# Reading a Binder Against a PilZ Domain, One Mutation at a Time

The target is a PilZ domain-containing protein from Nitrospira, and the sequence shown may be only one domain of it. PilZ domains are best known as receptors for the bacterial signaling molecule cyclic di-GMP.

Target sequence: MNRYPVEDHTGYHMIHALQARSTDRFPVTYPVVFGGAPFVGEGILTDLSASGCAIACDRTVLSGSYVRLHVLMPDQAPSLAIELGKIRWVKGCMFGVEFIRLPIRAHQQLDQVIWTRFLRSLDRPAFT

The binder is a minibinder of 73 residues with four strands, called strands 1 to 4 below.

Starting design: RVLRDYDGFSVFRREERRTRNTRTQTLEFSQPDPDDPRRRRYFRVTVTFRRDGDRWRLRDVDFEEIDRRRARQ

Structure prediction before any mutation:
Amino acid sequence: MNRYPVEDHTGYHMIHALQARSTDRFPVTYPVVFGGAPFVGEGILTDLSASGCAIACDRTVLSGSYVRLHVLMPDQAPSLAIELGKIRWVKGCMFGVEFIRLPIRAHQQLDQVIWTRFLRSLDRPAFT
Amino acid sequence: RVLRDYDGFSVFRREERRTRNTRTQTLEFSQPDPDDPRRRRYFRVTVTFRRDGDRWRLRDVDFEEIDRRRARQ
């Protein structure tokens, strides 16, 4: 008896909004520094989601590698720290990172940034 | 090929300076020297944002290696 529809008369709207926030990717332009053994590099974050980002960078990186990121955002704390990420793809001068581990503070910062971007996307009827 | 130890990458200074419609952020960090794990390489990134309406716009990025004696100016 666990196949029946979930009741949705309480908090359904908020649950859907939160899930939509968690899957959306938002275009951004934030400087980022990244590092792993043995390299340090810098680039520009071009999109951001609750679970990952894309980075434009001149430096050659390897898919499957692990990195630590610090994202510099003007409207939040000086940096968003991704303690561990995995490079999932490389395409030209771009690479994608999946976030594996964030400190509690960074997780809160990320959630706040994503939520703010999501709310802004609802409030701007013709533009992003 | 799998990178193991990311805990050597340390941010040790964060600053922000504001002037009118400009924000400048500086992040100083270090990482073990790949050729000598007993030594560290130190770096500074400085970015400048300028206000453009309701948003901030990236204007400048300066990324440099710095020596161990961070200036105590």

The site on the target is mostly greasy. P31, V33, V40 and L72 form its hydrophobic core, with H70 and R68 to one side. A loop from M73 to S79 runs along another edge, offering backbone groups for hydrogen bonds as well as the side chains of P74, A77 and P78. In the starting design, binder residues F29, V45, V47, L58 and V61 cover the core, F9 reaches R68 and H70, and R23 and Q25 bond to the loop.

Structures and binding outcomes alike are calculated here; nobody has measured them. Each trial mutates the template, which is the best design so far, and a variant replaces the template only if it is predicted to bind better.

## Trial 1: L3A + R23E

The template is the starting design, and the mutations are L3A in the N-terminal loop and R23E on strand 2. Computed binding goes down, so the template stays. In the template, L3 has no steady partner on the target, while the side chain of R23 hydrogen-bonds to the backbone of P74. The variant has no reliable predicted placement, so its new contacts cannot be read. Losing arginine's polar link to the P74 loop may be part of the cost, but the two mutations are not separated.

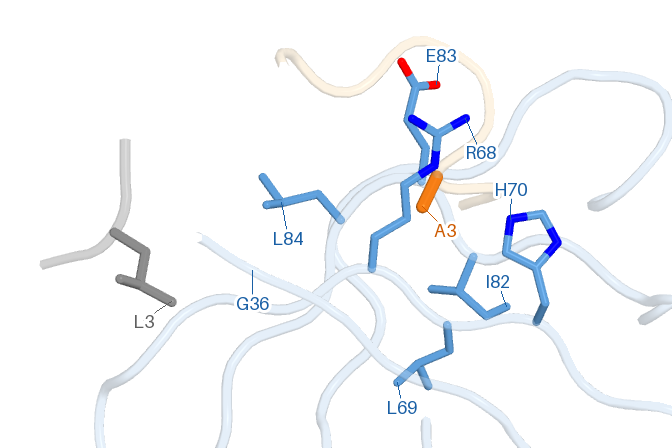
Close-up of L3A, with the old side chain in gray, the new one in orange and target residues, including R68, H70 and L84, in blue; the variant is laid onto the earlier design's pose. In every panel, a dashed line is a polar contact in that particular model; the discussion ignores those that don't recur across predictions.

## Trial 2: L3I + L58D

This trial pairs L3I with L58D, a change on strand 4. The double mutant is a poorer predicted binder, and the starting design remains the template. L58 sits against the target's P31, a hydrophobic contact, whereas L3 again starts without a steady partner. No dependable placement emerges for the variant. A likely reason for the drop is that aspartate puts a negative charge where the target offers a greasy surface, though L3I could also contribute.

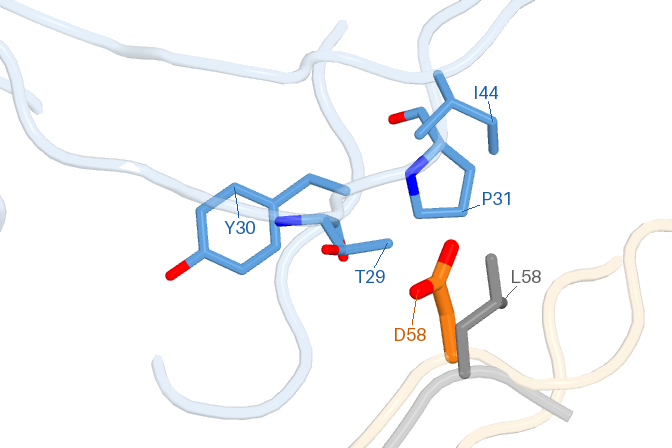
Close-up of L58D, laid onto the earlier design's pose, with target residues T29, Y30, P31 and I44.

## Trial 3: Y6P + Q25N

Here Y6P changes the N-terminal loop and Q25N changes strand 2. The pair is predicted to stabilize the complex by a large margin and becomes the new template. Y6 lies against the target's R68 and also bonds to it through its own backbone. P6 gives up that hydrogen bond but touches both V67 and R68. At position 25, the glutamine side chain bonds to the backbone of M73; the shorter asparagine keeps that bond, adds one to the backbone of P78, and rests against P78 too. Elsewhere, F49 gains contact with L72, and R55 moves away from the like charge of R117. The extra polar bonding by N25 may help, but the trial cannot say how the gain divides between the two mutations.

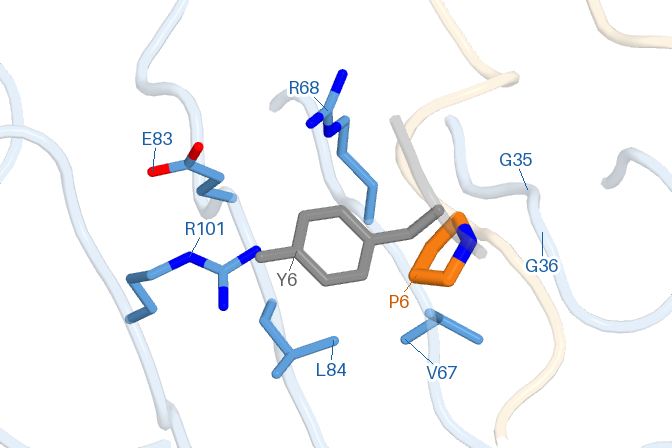
Close-up of Y6P, with target residues including G36, V67, R68 and L84.

## Trial 4: F9I + L27M

The mutations are F9I, in the loop before strand 1, and L27M, on strand 2. This variant underperforms in silico by a wide margin, and the template is kept. F9 covers F34, G35, V40 and R68 and makes a backbone hydrogen bond to R68. L27 nestles among H70, L72, P78 and S79. With no trustworthy placement for the variant, it is unclear which of these contacts survive. Isoleucine is smaller than phenylalanine and lacks its aromatic ring, so it probably covers this patch less well. Methionine is still hydrophobic, and its share of the loss is unknown.

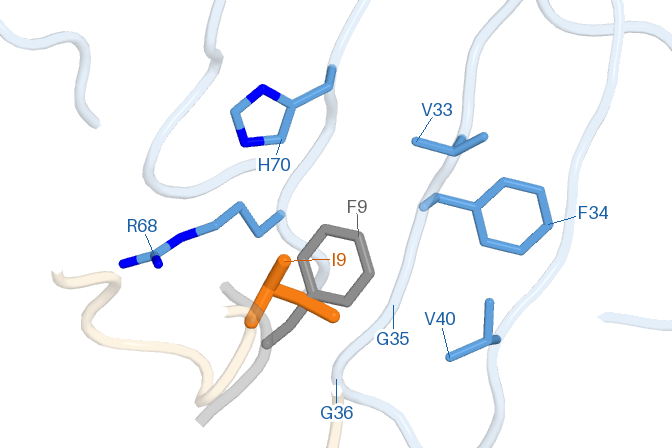
Close-up of F9I, laid onto the earlier design's pose, with target residues including F34, V40, R68 and H70.

## Trial 5: V11Y + D54Q

V11Y falls on strand 1 and D54Q in the loop before strand 4. Together they are predicted to destabilize the complex strongly, so the template does not change. V11 touches the target's H70, but Y11 has no steady partner, and the whole binder is placed differently. Residue 54 makes no steady contact before or after. Tyrosine's greater bulk may be hard to fit beside H70, although the contacts alone do not show what causes the shift.

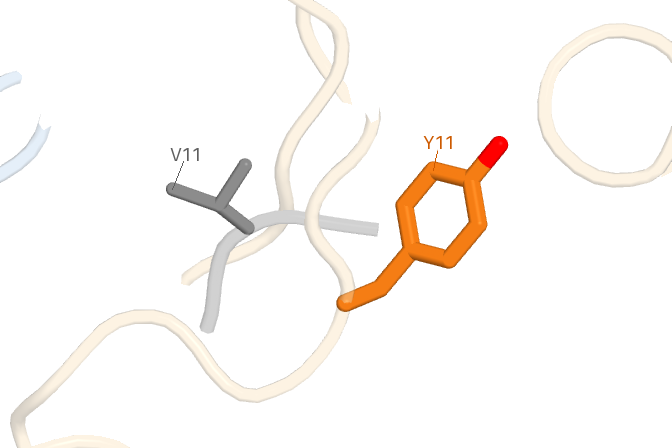
Close-up of V11Y, with the old binder laid onto the new pose; no target residue is close enough to be drawn.

## Trial 6: L3M + R14M

This time L3M is combined with R14M on strand 1. Computed binding drops sharply, and the template carries on unchanged. L3 only grazes Y66 in the template, while R14 lies along P78. The model again gives no placement firm enough to read. R14M swaps a charged side chain for a hydrophobic one beside a loop with polar groups, which may be unfavorable, but the template's contacts do not explain so large a fall.

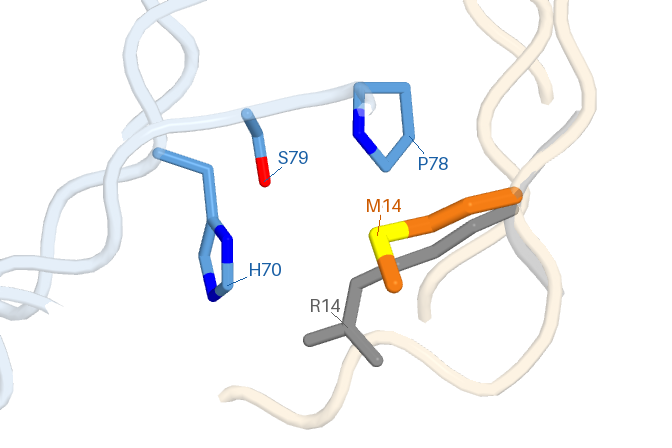
Close-up of R14M, laid onto the earlier design's pose, with target residues H70, P78 and S79.

## Trial 7: R14E + F49W

R14E revisits strand 1, and F49W alters strand 3. The result is a better predicted binder, which becomes the template. E14 keeps the contact with P78 that R14 had and adds hydrogen bonds to both the backbone and the side chain of S79. W49 stays against P31, M73 and P74, exchanging L72 for Y30. There are costs as well: F9 loses its backbone bond to R68, N25 loses its bond to M73, L27 leaves S79, and R55 comes near the like charge of R120. The new polar partner at S79 is a plausible source of the improvement, but W49 changes at the same time.

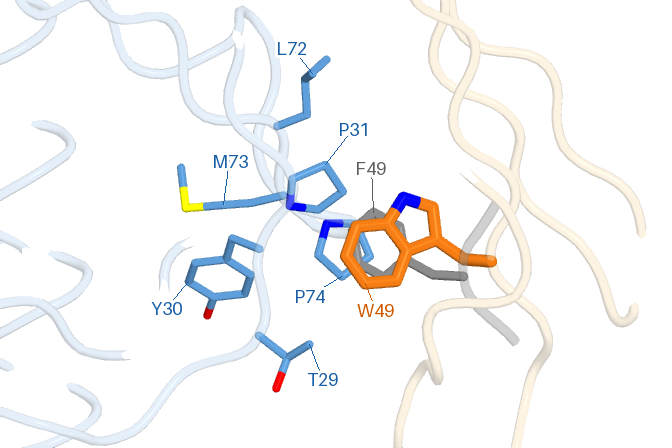
Close-up of F49W, with target residues T29, Y30, P31, L72, M73 and P74.

## Trial 8: V47F

The only mutation is V47F, on strand 3. Computed binding stays about level, so the template is retained. V47 rests against P31 and L72; F47 holds both and extends to V33 and E42. Q31 also gains a bond to the backbone of A37. Against that, L27 loses H70, and W49 loses Y30 and M73. The larger ring's added contacts are perhaps offset by these losses nearby, a reminder that more contact at one position need not mean stronger predicted binding.

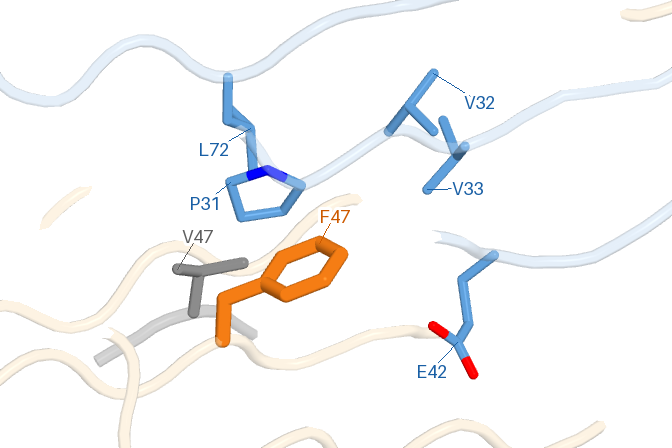
Close-up of V47F, with target residues P31, V32, V33, E42 and L72.

## Trial 9: L27Q + L58K

L27Q on strand 2 is tried with L58K on strand 4. The pair is a far poorer predicted binder, and the template holds. L27 lies against H70 and L72, and L58 against P31. No variant placement is reliable enough to compare. Both mutations put polar chemistry into hydrophobic contacts, which probably costs binding, but how much each contributes cannot be told.

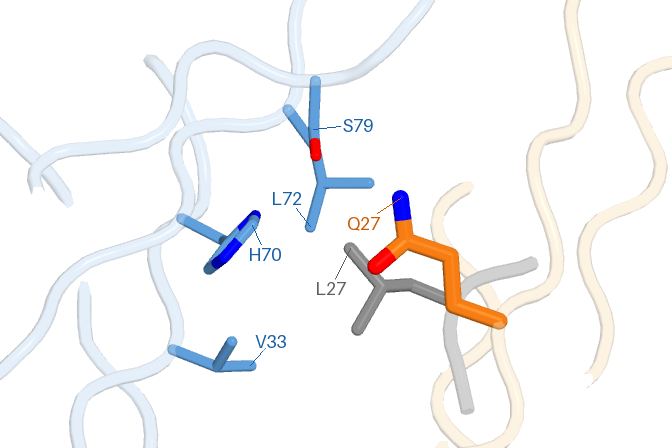
Close-up of L27Q, laid onto the earlier design's pose, with target residues V33, H70, L72 and S79.

## Trial 10: N25D + R57I

N25D, on strand 2, comes with R57I, on strand 4. The variant underperforms the template in silico and is set aside. N25 has only light contact with L72, M73 and P74 in this template, and D25 keeps just a light touch on L72. Residue 57 has no steady target contact in either version. F9 regains its backbone bond to R68, and R55 moves away from R120, yet V47 loses L72 and W49 loses Y30. Aspartate's negative charge may be unwelcome near a loop that already carries the acidic D75, though R57I leaves this uncertain.

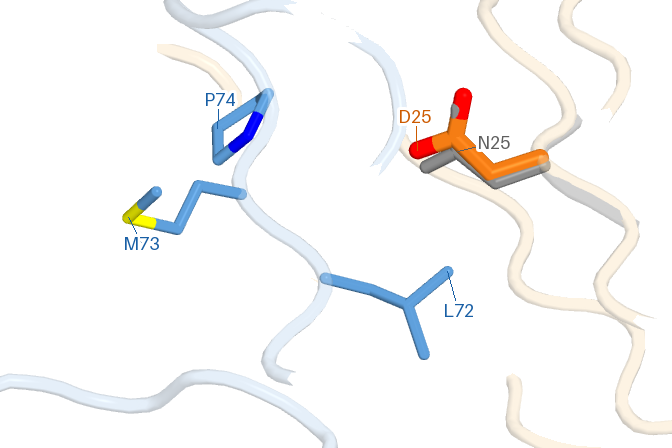
Close-up of N25D, with target residues L72, M73 and P74.

## Trial 11: E16L

A single mutation, E16L, is made on strand 1. Computed binding goes up, and the variant becomes the template. E16 merely skims P74 and A77, whereas L16 settles against Q76 and A77. N25 also recovers its side-chain bond to the backbone of M73. Since nothing else is mutated, the gain belongs to E16L. Leucine's hydrophobic side chain is probably a better match for A77 than a charged glutamate.

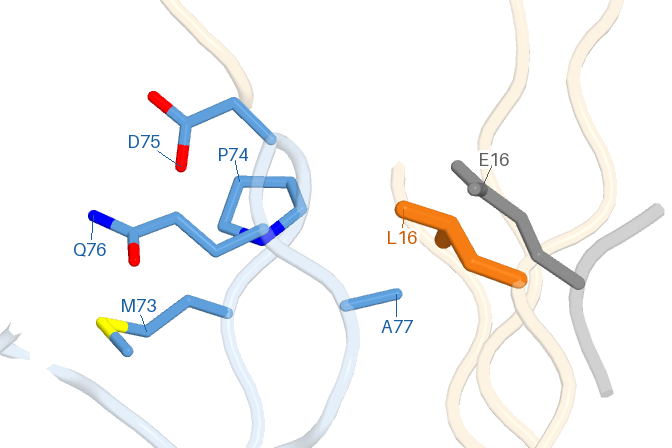
Close-up of E16L, with target residues M73, P74, D75, Q76 and A77.

## Trial 12: R4G + S10E

R4G lies in the N-terminal loop and S10E on strand 1. The double mutant outperforms the template in silico and takes its place. R4 forms a salt bridge with the target's E83, which glycine cannot keep. In return, the backbone of G4 bonds to S65 and to the backbone of Y66. Nearby, V2 reaches P38, L3 reaches L62, and D5 pairs backbone to backbone with A37. Glycine's lack of a side chain may let this loop lie closer to the target. Residue 10 has no steady contact before or after, so any effect of S10E is not explained.

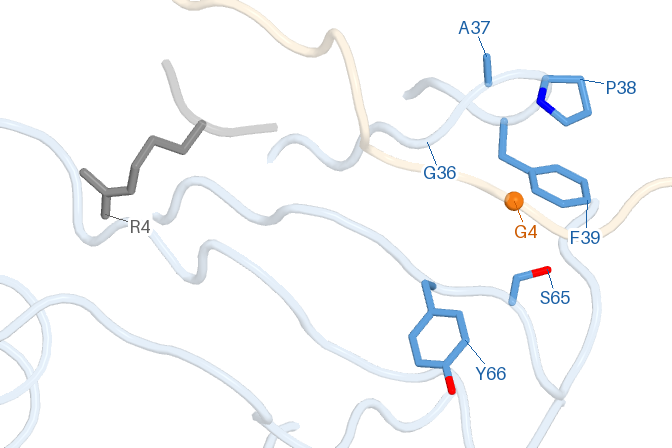
Close-up of R4G, with the old binder laid onto the new pose and target residues including A37, P38, S65 and Y66.

## Trial 13: R23F

R23F is tested alone on strand 2. It is a poorer predicted binder, and the template stays in place. R23 lies against P74 and bonds to its backbone; F23 still covers P74 and adds D75, but has no polar group to make that bond. Some contacts improve elsewhere, with R18 forming a salt bridge to D75 and F9 reaching F34 and bonding to R68. Others disappear: V2 to P38, L3 to L62, and G4 to S65. Losing the side-chain hydrogen bond is a reasonable explanation for the decline.

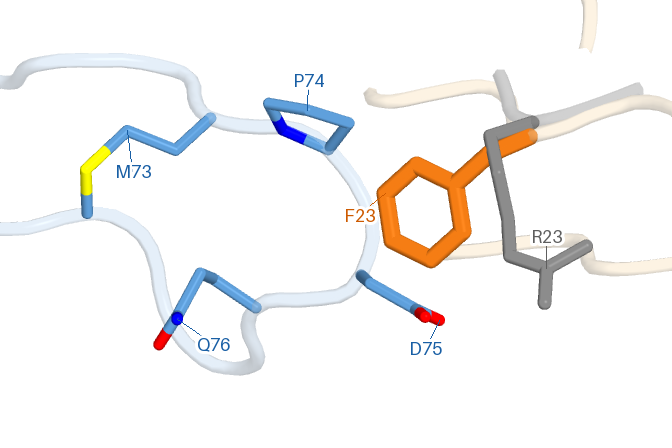
Close-up of R23F, with target residues M73, P74, D75 and Q76.

## Trial 14: E14P + L16G

Both mutations, E14P and L16G, are on strand 1. They are predicted to destabilize the complex severely, and the template survives. E14 touches P78 and S79 and hydrogen-bonds to S79; P14 keeps only P78. L16 covers Q76 and A77, while G16 has no steady partner. F9 gains F34, V40 and a backbone bond to R68, but V2, L3 and G4 lose contacts with P38, L62 and S65. The likeliest cause is that neither new residue has a side chain able to do the old one's work, though the two losses cannot be weighed separately.

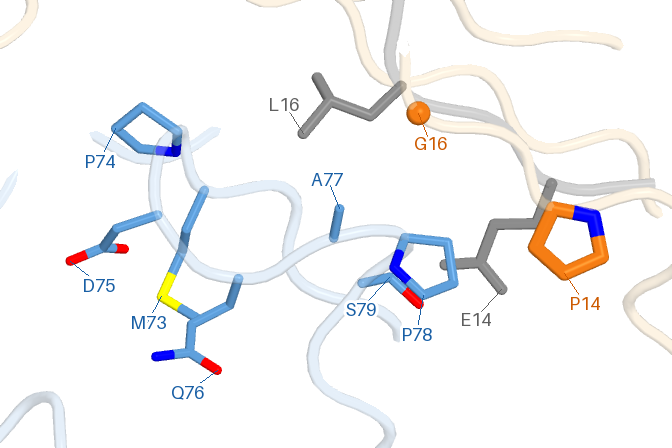
Close-up of E14P and L16G, with target residues from M73 to S79.

## Trial 15: F9I + F63L

F9I returns, now beside F63L on strand 4. Computed binding falls, and the template is unchanged. I9 stays near G35 and R68 but loses H70. L63 keeps G41 and E42 but gives up V33 and R59. Q31 gains F39, while V2, L3 and G4 again lose P38, L62 and S65. Both mutations replace an aromatic ring with a smaller side chain, which probably leaves the target less well covered.

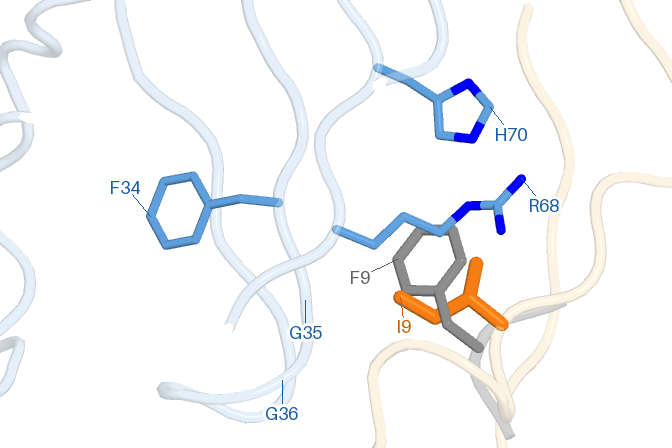
Close-up of F9I, with target residues F34, G35, G36, R68 and H70.

## Trial 16: L3F + P6A

L3F and P6A both alter the N-terminal loop. The variant is predicted to bind less well than the template, which is kept. L3 touches L62 and S65, and P6 sits among G36, Y66, V67, R68 and L84; neither F3 nor A6 has a steady target partner. G4 loses its bonds to S65 and Y66, and V2 leaves P38, while F9 gains V33 and V40. Alanine is smaller than proline and may not fill the same space, but L3F could equally have disturbed the loop.

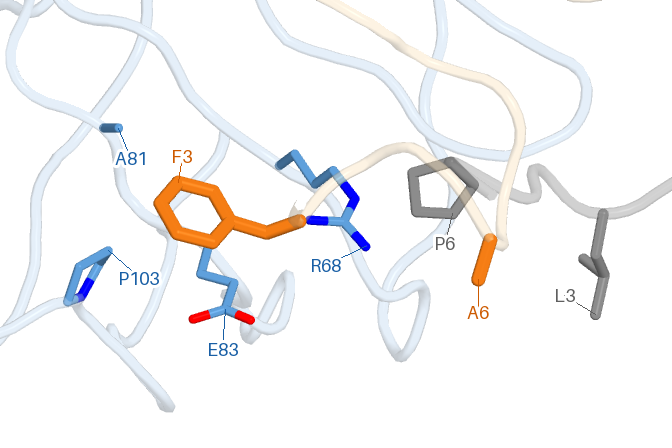
Close-up of L3F and P6A, with the old binder laid onto the new pose and target residues R68, A81, E83 and P103.

## The best design

The best design is the variant from trial 12. It carries R4G, Y6P, S10E, R14E, E16L, Q25N and F49W, and its computed binding is far better than that of the starting design.

Final design: RVLGDPDGFEVFREELRRTRNTRTNTLEFSQPDPDDPRRRRYFRVTVTWRRDGDRWRLRDVDFEEIDRRRARQ

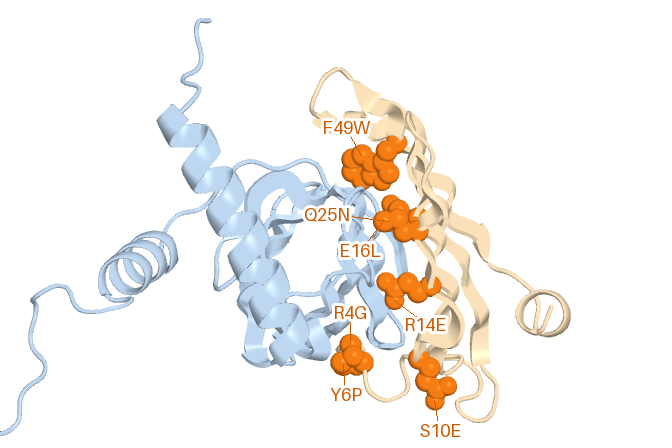
The whole final complex, with the target in pale blue, the binder in pale orange and the side chains that differ from the start as orange spheres.

## What this target wants from a binder

The predictions favor a hydrophobic center. Binder residues F29, V45, V47, L58 and V61 cover P31, V33, V40 and L72, and leucine at 27 sits against H70 and L72. Polar or charged replacements at 27 and 58 appear only in losing variants, always with a second mutation. At 47, valine is enough, since phenylalanine brings no predicted gain. Aromatic residues look preferable at 9 and 63, although neither was tested alone. At 49, both phenylalanine and tryptophan fit the pocket around P31 and P74.

The M73 to S79 loop favors a mixture. Arginine at 23 is the best-supported choice, because phenylalanine alone lowers computed binding. Asparagine at 25 and glutamate at 14 offer useful side-chain hydrogen bonds, though both arrived with partners. Leucine at 16 is backed by a single-mutation gain.

In the N-terminal loop, the predictions favor glycine at 4 and proline at 6, close to S65, Y66 and R68. Leucine at 3 is best left alone: alanine, isoleucine, methionine and phenylalanine all appear in losing pairs, so the evidence is consistent but never isolated. Above all, avoid placing charge against the greasy center, trimming side chains that cover the target, or giving up hydrogen bonds to the loop without a replacement.